Side-chain edits in a minibinder against a STAS-like domain protein

The target is a STAS-like domain-containing protein from Burkholderiaceae, and the binder is a 70-residue helical miniprotein.

Target sequence: MSAEALILSEVEMVRDDTAHAVTPPKGFYGTRSRAFEFRDQIEHLLDSEAQRIIIEFDGVSATQSFIDELLGVLIVHRGAETVRRLVFKGCSDDLKAIIGFVLNDRIEQLEDANAMRSRH

Starting binder: QELFDLEDVDDMRRRFMRILRKAKPEKKADFLPQFKRILRAMLRMTDDPDARRRLRKYIREVERMERALQ

The two are predicted to dock like this:
Amino acid sequence: MSAEALILSEVEMVRDDTAHAVTPPKGFYGTRSRAFEFRDQIEHLLDSEAQRIIIEFDGVSATQSFIDELLGVLIVHRGAETVRRLVFKGCSDDLKAIIGFVLNDRIEQLEDANAMRSRH
Amino acid sequence: QELFDLEDVDDMRRRFMRILRKAKPEKKADFLPQFKRILRAMLRMTDDPDARRRLRKYIREVERMERALQ
């Protein structure tokens, strides 16, 4: 194995990381409609062979409405296990709290639906 | 620029209250500070007087519930 073959292998790993990222431009996101474009990008990657999808939130502030449309609706459509494929980077403490609330609310919704089916 | 819909704030409160009503008593003490942090974060995100008034109203509701648990 030559040193050049090892270097090429490392370059391919960098490309894989880049191909799996969704990066909203820095700024404020206040409404549900602002999320549609980015949710479409996430869903495209989820339909690919990507193991992890990185959502870069550096410089991003957002409301509950935007995060719910971006992530909450996503997990309702695809199931709570989808969260395990997501990596949230660059989040402020405020954004972490909002993401946590949205995911907890929608997971509770999914668990309620499962409980109803279990009761027959 | 309007930062968020007041109906979305009211919907968020309804969803939080649903979670809170289902929560065991020890979990309620955990959820109330978390919701208060979210409301304060949203208050920092808007200059709209109506949105600010609504968010402050909900913060006061959470603080009353926290006192009731002590």

The site is mostly helical. One stretch of the target presents A97, I98 and F101, flanked by the acidic D94, D105 and D112, while F28 and residues A62 to S65 lie alongside. The binder covers this surface with its first two helices and its N-terminal loop.

Every structure and every effect on binding here comes from computation, not experiment. Each mutant is made from and compared with the reference, meaning the best design so far, and edits carry forward only when their mutant becomes the reference.

Mutant 1. We begin with R to M at position 44, which is predicted to reduce binding. In the starting design, this helix 2 arginine forms a salt bridge with target D94. Methionine offers length without charge, and the mutant cannot be placed reliably on the target, which suggests that the charge pair helps locate the helix.

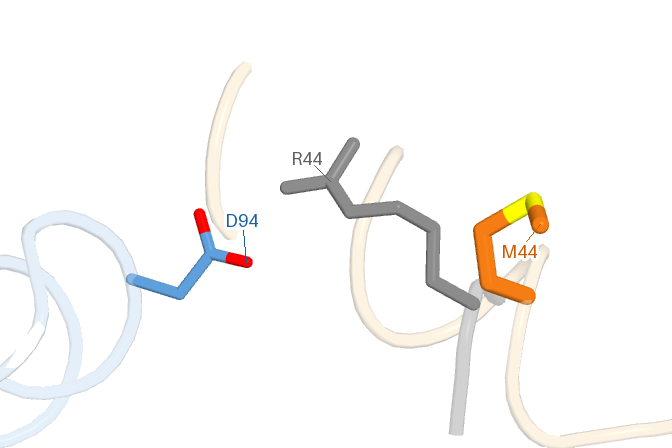
R to M at binder position 44 beside target D94, with the old side chain gray, the new one orange and the target residue blue. Only one of the repeated predictions is pictured each time, with dashes for its possible hydrogen bonds; the text follows the consensus of the predictions, so the two can differ.

Mutant 2. With Q to M at position 34, modelled binding holds about steady against the reference. The glutamine, in helix 2, has no lasting contact, whereas methionine rests against target F101. Binder E2 also picks up target G30 and T31. The added contacts bring no clear benefit, and the edit is set aside.

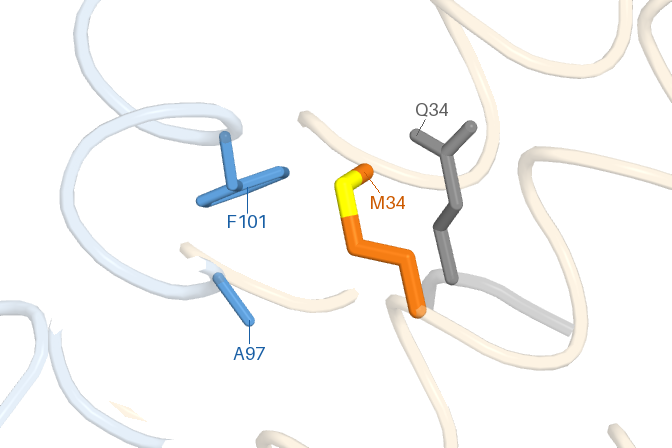
Q to M at binder position 34, with target A97 and F101.

Mutant 3. The computed verdict on I to V at position 38 is improved binding. Isoleucine here, in helix 2, lies against target A97, I98 and F101, and valine keeps the last two. Elsewhere, binder F35 gains target F101, binder M42 gains target Q64, and binder E2 gains target G30. Removing a methyl group may let the neighbouring side chains settle closer. This mutant becomes the reference.

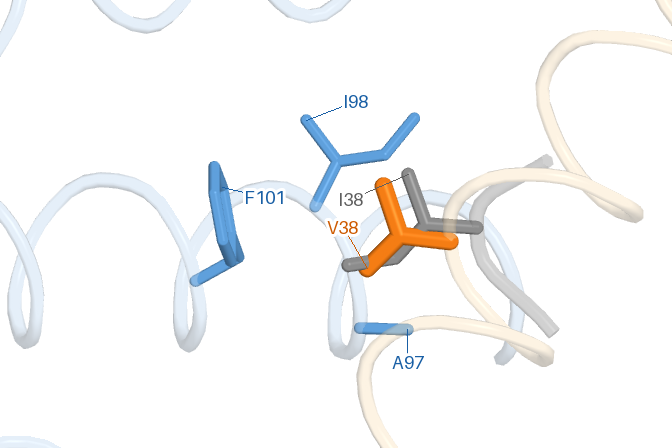
I to V at binder position 38, with target A97, I98 and F101.

Mutant 4. Next is D to Y at position 8, predicted to reduce binding sharply. In the reference, this helix 1 aspartate pairs with target R32 and sits against target S65, to which it hydrogen-bonds. Tyrosine removes the charge and puts a large ring into a polar spot. Either could explain why no dependable binding mode emerges.

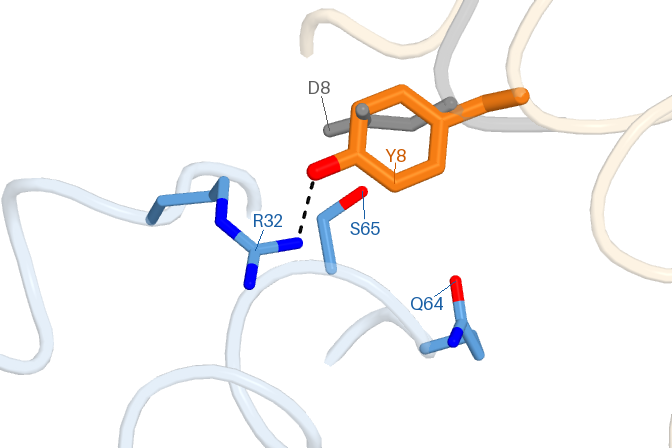
D to Y at binder position 8, with target R32, Q64 and S65.

Mutant 5. With E to P at position 2, predicted binding deteriorates relative to the reference. This loop glutamate lies along target F28, Y29, G30 and R34, hydrogen-bonds to the target backbone at G30 and T31, and forms a salt bridge with target R34. The proline side chain can supply none of those polar interactions and keeps no stable contact.

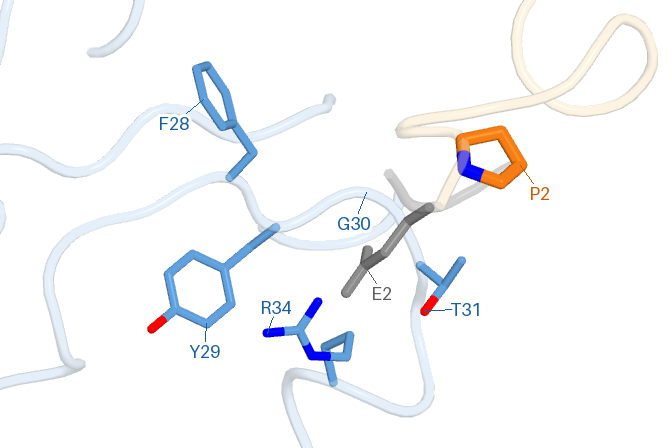
E to P at binder position 2, with target F28, Y29, G30, T31 and R34.

Mutant 6. The verdict on E to N at position 2 is weaker predicted binding. Asparagine can hydrogen-bond, but it is shorter and neutral, and it holds none of the glutamate's partners. Binder L3 now meets target F28 while binder M42 loses target Q64. Polarity alone seems insufficient here.

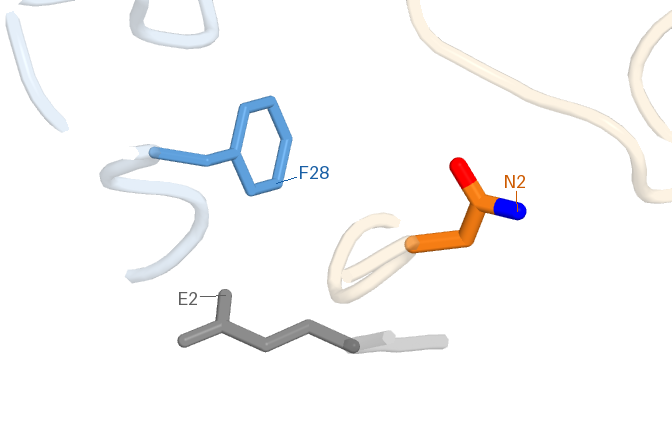
E to N at binder position 2, with target F28 and the old binder overlaid on the new pose.

Mutant 7. For V to L at position 38, the prediction is a large loss of binding. Valine fits against target I98 and F101, but with leucine the model finds no convincing complex. Both are hydrophobic, so shape is the likely issue. Valine and the original isoleucine branch at the beta carbon, whereas leucine branches farther out, where there may be less room.

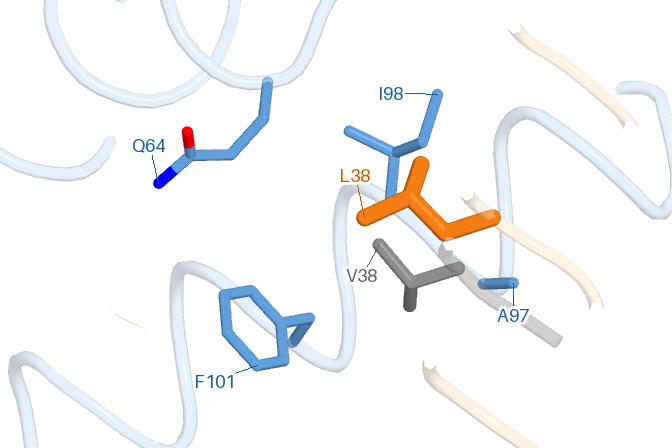
V to L at binder position 38, with target Q64, A97, I98 and F101.

Mutant 8. With D to H at position 8 and R to Y at position 15, computed binding falls below the reference. Both sit in helix 1. Histidine exchanges the aspartate's links to target R32 and S65 for packing against target F28, G30 and T63. Tyrosine gives up the arginine's salt bridges to target D68 and D105, though it also removes a positive charge near target R32 and R106. It lies against target Q64, D68 and F101 and hydrogen-bonds to D68. The binder shifts, its K27 reaching target E108 and its Q34 target F101, while its M12, F35 and M42 lose packing. The missing salt bridges are a plausible cost, but the two edits cannot be separated.

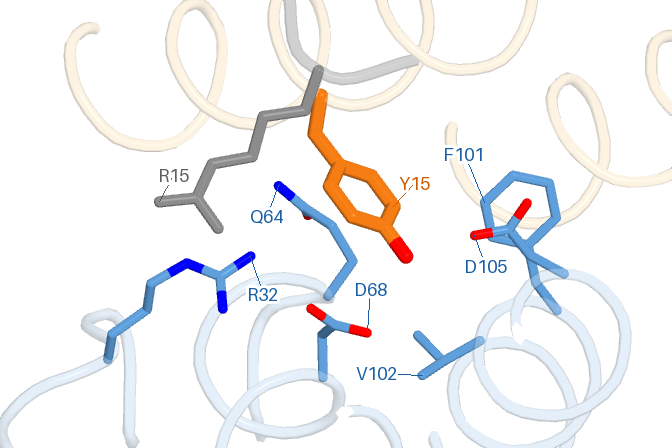
R to Y at binder position 15, with target R32, Q64, D68, F101 and D105 and the old binder overlaid on the new pose.

Mutant 9. The modelled verdict on M to T at position 12 is reduced binding. Methionine extends from helix 1 to pack against target Q64 and F101. Threonine still touches F101 and now hydrogen-bonds to Q64, but binder M42 also loses its contact with that glutamine. The new bond apparently does not repay the loss of a long nonpolar side chain.

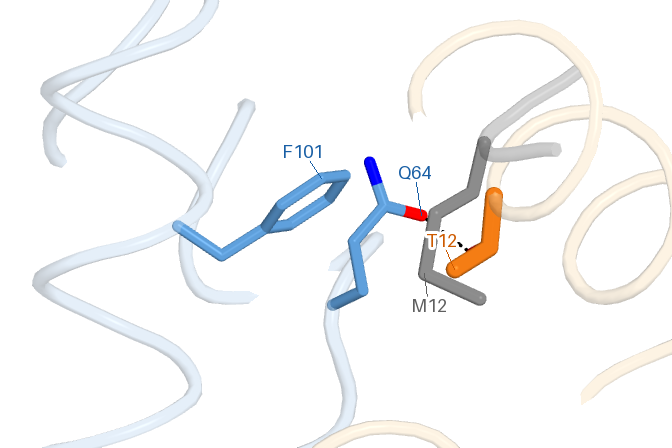
M to T at binder position 12, with target Q64 and F101.

Mutant 10. Turning to V to Y at position 38, the prediction is much weaker binding. The valine's fit against target I98 and F101 gives way to an uncertain placement of the whole binder. As with leucine, the likely reading is a tight space, here asked to accept an aromatic ring and its hydroxyl.

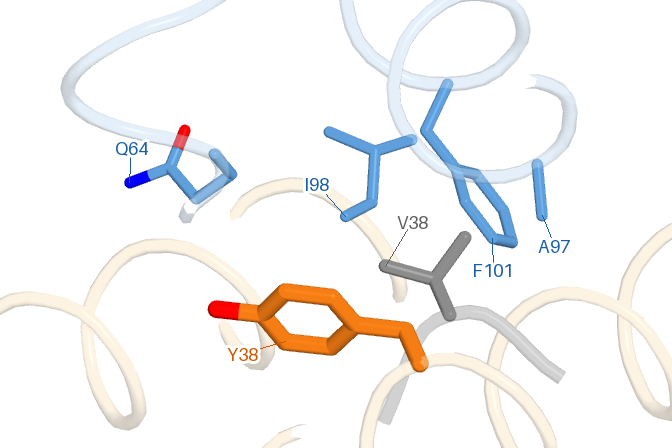
V to Y at binder position 38, with target Q64, A97, I98 and F101.

Mutant 11. With M to V at position 12 and R to A at position 15, expected binding drops far below the reference. These edits shorten both the methionine that reaches target Q64 and F101 and the arginine that pairs with target D68 and D105. No reliable complex results. Helix 1 probably loses packing and charge pairing together, though each edit's share is unknown.

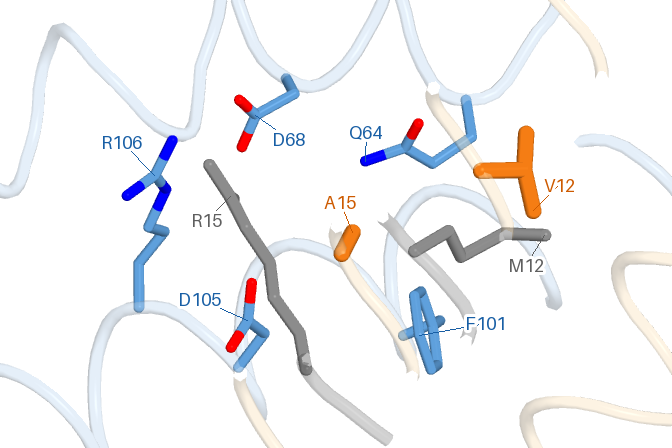
M to V at binder position 12 and R to A at position 15, with target Q64, D68, F101, D105 and R106.

Mutant 12. The verdict on Q to R at position 34 is lower predicted binding. Neither the glutamine nor the arginine makes a persistent contact with the target, so the contacts do not explain this loss.

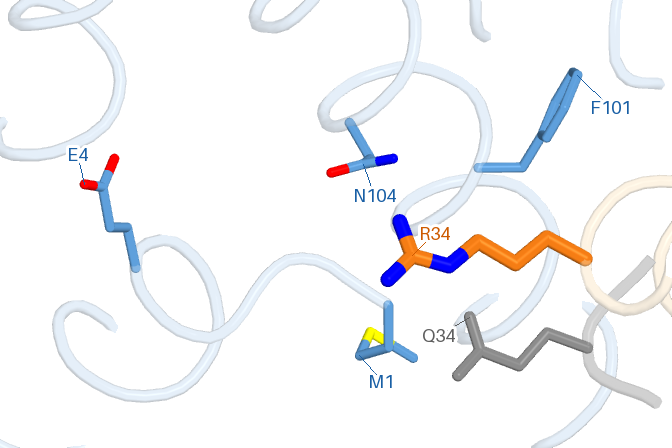
Q to R at binder position 34, with target M1, E4, F101 and N104.

Mutant 13. Next comes E to Q at position 2, predicted to weaken binding. Glutamine has nearly the shape of glutamate, yet it keeps neither the pairing with target R34 nor the backbone hydrogen bonds. Binder L3 picks up target F28 without making up the difference. This points to the negative charge as what holds position 2 in this pose.

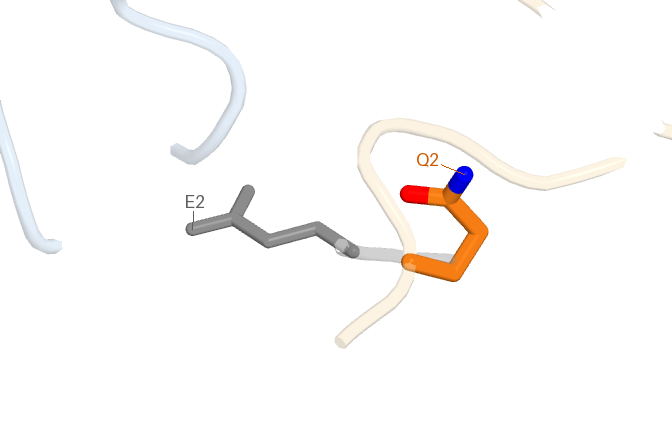
E to Q at binder position 2, with the old binder overlaid on the new pose and no target residue near enough to draw.

Mutant 14. With A to P at position 41, modelled binding deteriorates severely against the reference. The alanine tucks against target D94 and I98, and the proline mutant has no well-defined position on the target. Proline lacks the amide hydrogen that a helix needs, so it probably distorts helix 2 just where it meets the site.

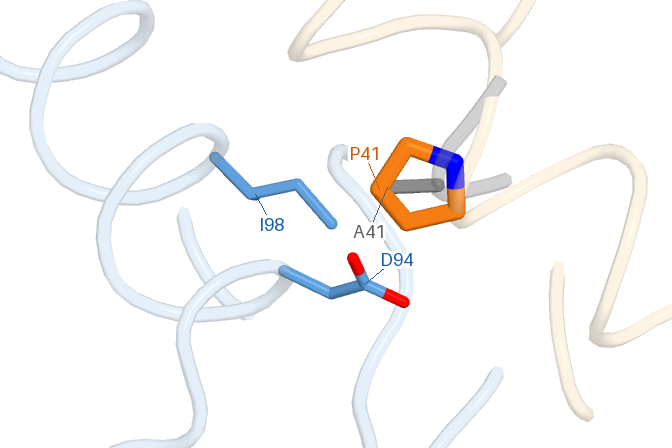
A to P at binder position 41, with target D94 and I98 and the mutant overlaid on the earlier pose.

Mutant 15. The computed verdict on E to S at position 2 is greatly reduced binding, with no trustworthy placement of the binder. Serine is short and neutral, presumably unable to replace the glutamate's links to target G30, T31 and R34. The contacts do not show why it fares worse than proline, asparagine or glutamine.

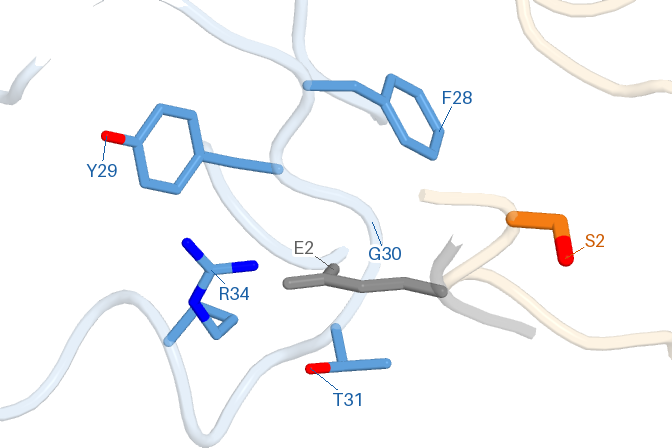
E to S at binder position 2, with target F28, Y29, G30, T31 and R34 and the mutant overlaid on the earlier pose.

Mutant 16. For D to E at position 8 together with A to V at position 51, the prediction is much stronger binding. The aspartate engages target R32 and S65, whereas glutamate only grazes S65. Position 51, in helix 3, has no regular target contact before or after. The pose moves: binder L3 gains target F28 and G30, and binder I19 gains target F101. Meanwhile binder E2 loses its packing on target G30 and its salt bridge to target R34, and binder R15 loses its bridge to target D68. The new packing may outweigh these losses, but neither edit can be credited alone. Both carry forward in the new reference.

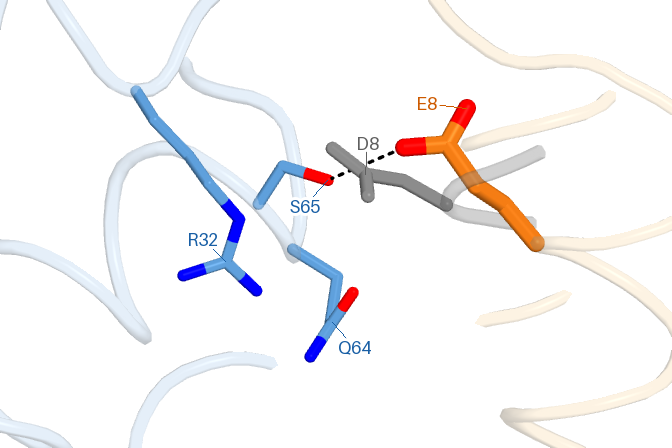
D to E at binder position 8, with target R32, Q64 and S65.

Mutant 17. With F to V at position 16, predicted binding falls far short of the reference. This helix 1 phenylalanine meets the ring of target F101. Valine is hydrophobic too, but probably too short to fill the same space, and the model no longer settles on a binding mode.

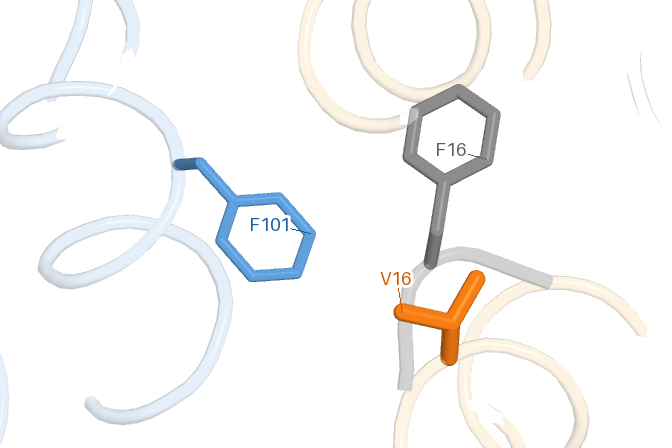
F to V at binder position 16, with target F101.

Mutant 18. The verdict on Q to M at position 34, now in the current background, is improved predicted binding. Glutamine only brushes target A97 and N104, while methionine lies across target A97, G100 and F101, a patch suited to a flexible nonpolar chain. The same edit is neutral in mutant 2, where it reaches only F101, so the intervening changes may position it better. This mutant becomes the reference.

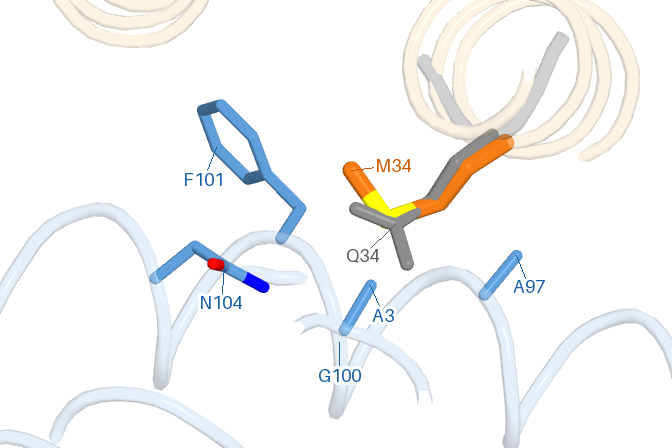
Q to M at binder position 34, with target A97, G100, F101 and N104.

Mutant 19. For I to Q at position 19, the prediction is reduced binding. The helix 1 isoleucine rests on target F101, N104 and D105. Glutamine keeps these, adds target E108 and hydrogen-bonds to the F101 backbone, and binder F4, E8 and R15 gain contacts too. However, binder F16 leaves target F101 and binder R18 loses its salt bridge to target D105. Those losses, with a polar group now beside the target's ring, may outweigh the gains.

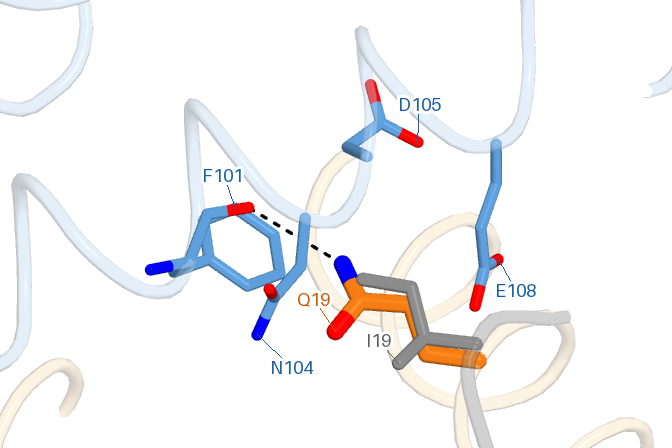
I to Q at binder position 19, with target F101, N104, D105 and E108.

The best design overall is mutant 18, which carries D to E at position 8, Q to M at position 34, I to V at position 38 and A to V at position 51. Its interface is modelled with confidence, and it is predicted to bind far better than the start.

Final binder: QELFDLEEVDDMRRRFMRILRKAKPEKKADFLPMFKRVLRAMLRMTDDPDVRRRLRKYIREVERMERALQ

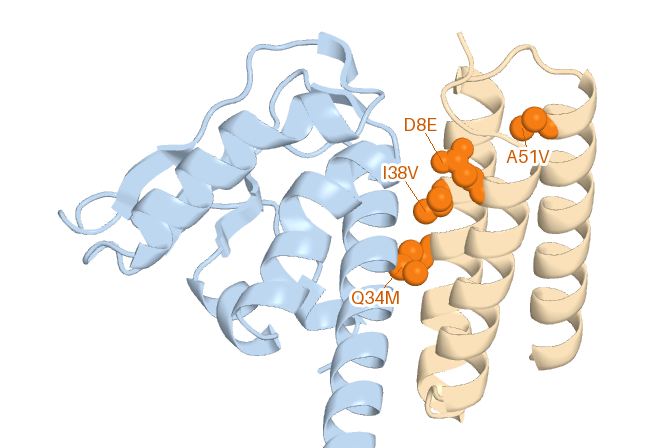
The final complex, with the target pale blue, the binder pale orange and the side chains that differ from the start as orange spheres.

The predictions favor a closely fitted hydrophobic cluster around target F101, A97 and I98. On the binder, that means a long nonpolar side chain at 12, an aromatic ring at 16, isoleucine over glutamine at 19 and, in the final background, methionine at 34, with F35 alongside. Position 38 does best with small, beta-branched valine, and position 41 prefers alanine to proline.

Around that cluster, they favor positive side chains facing the target's acids. Binder R37 and R44 pair with target D94, binder R15 and R18 with target D105, and binder K22 with target E108 and D112, although only R44 is tested alone. Binder position 8 fares best when acidic, with glutamate assessed only alongside V51. The binder's loop covers target F28 and G30, through E2 in the earlier pose, where every replacement is worse, and through L3 in the final one.

The changes to avoid in the binder, on these predictions, are extra bulk at 38, tyrosine at 8, arginine at 34, proline at 41, shorter side chains at 12 and 16, and loss of the charge at 44.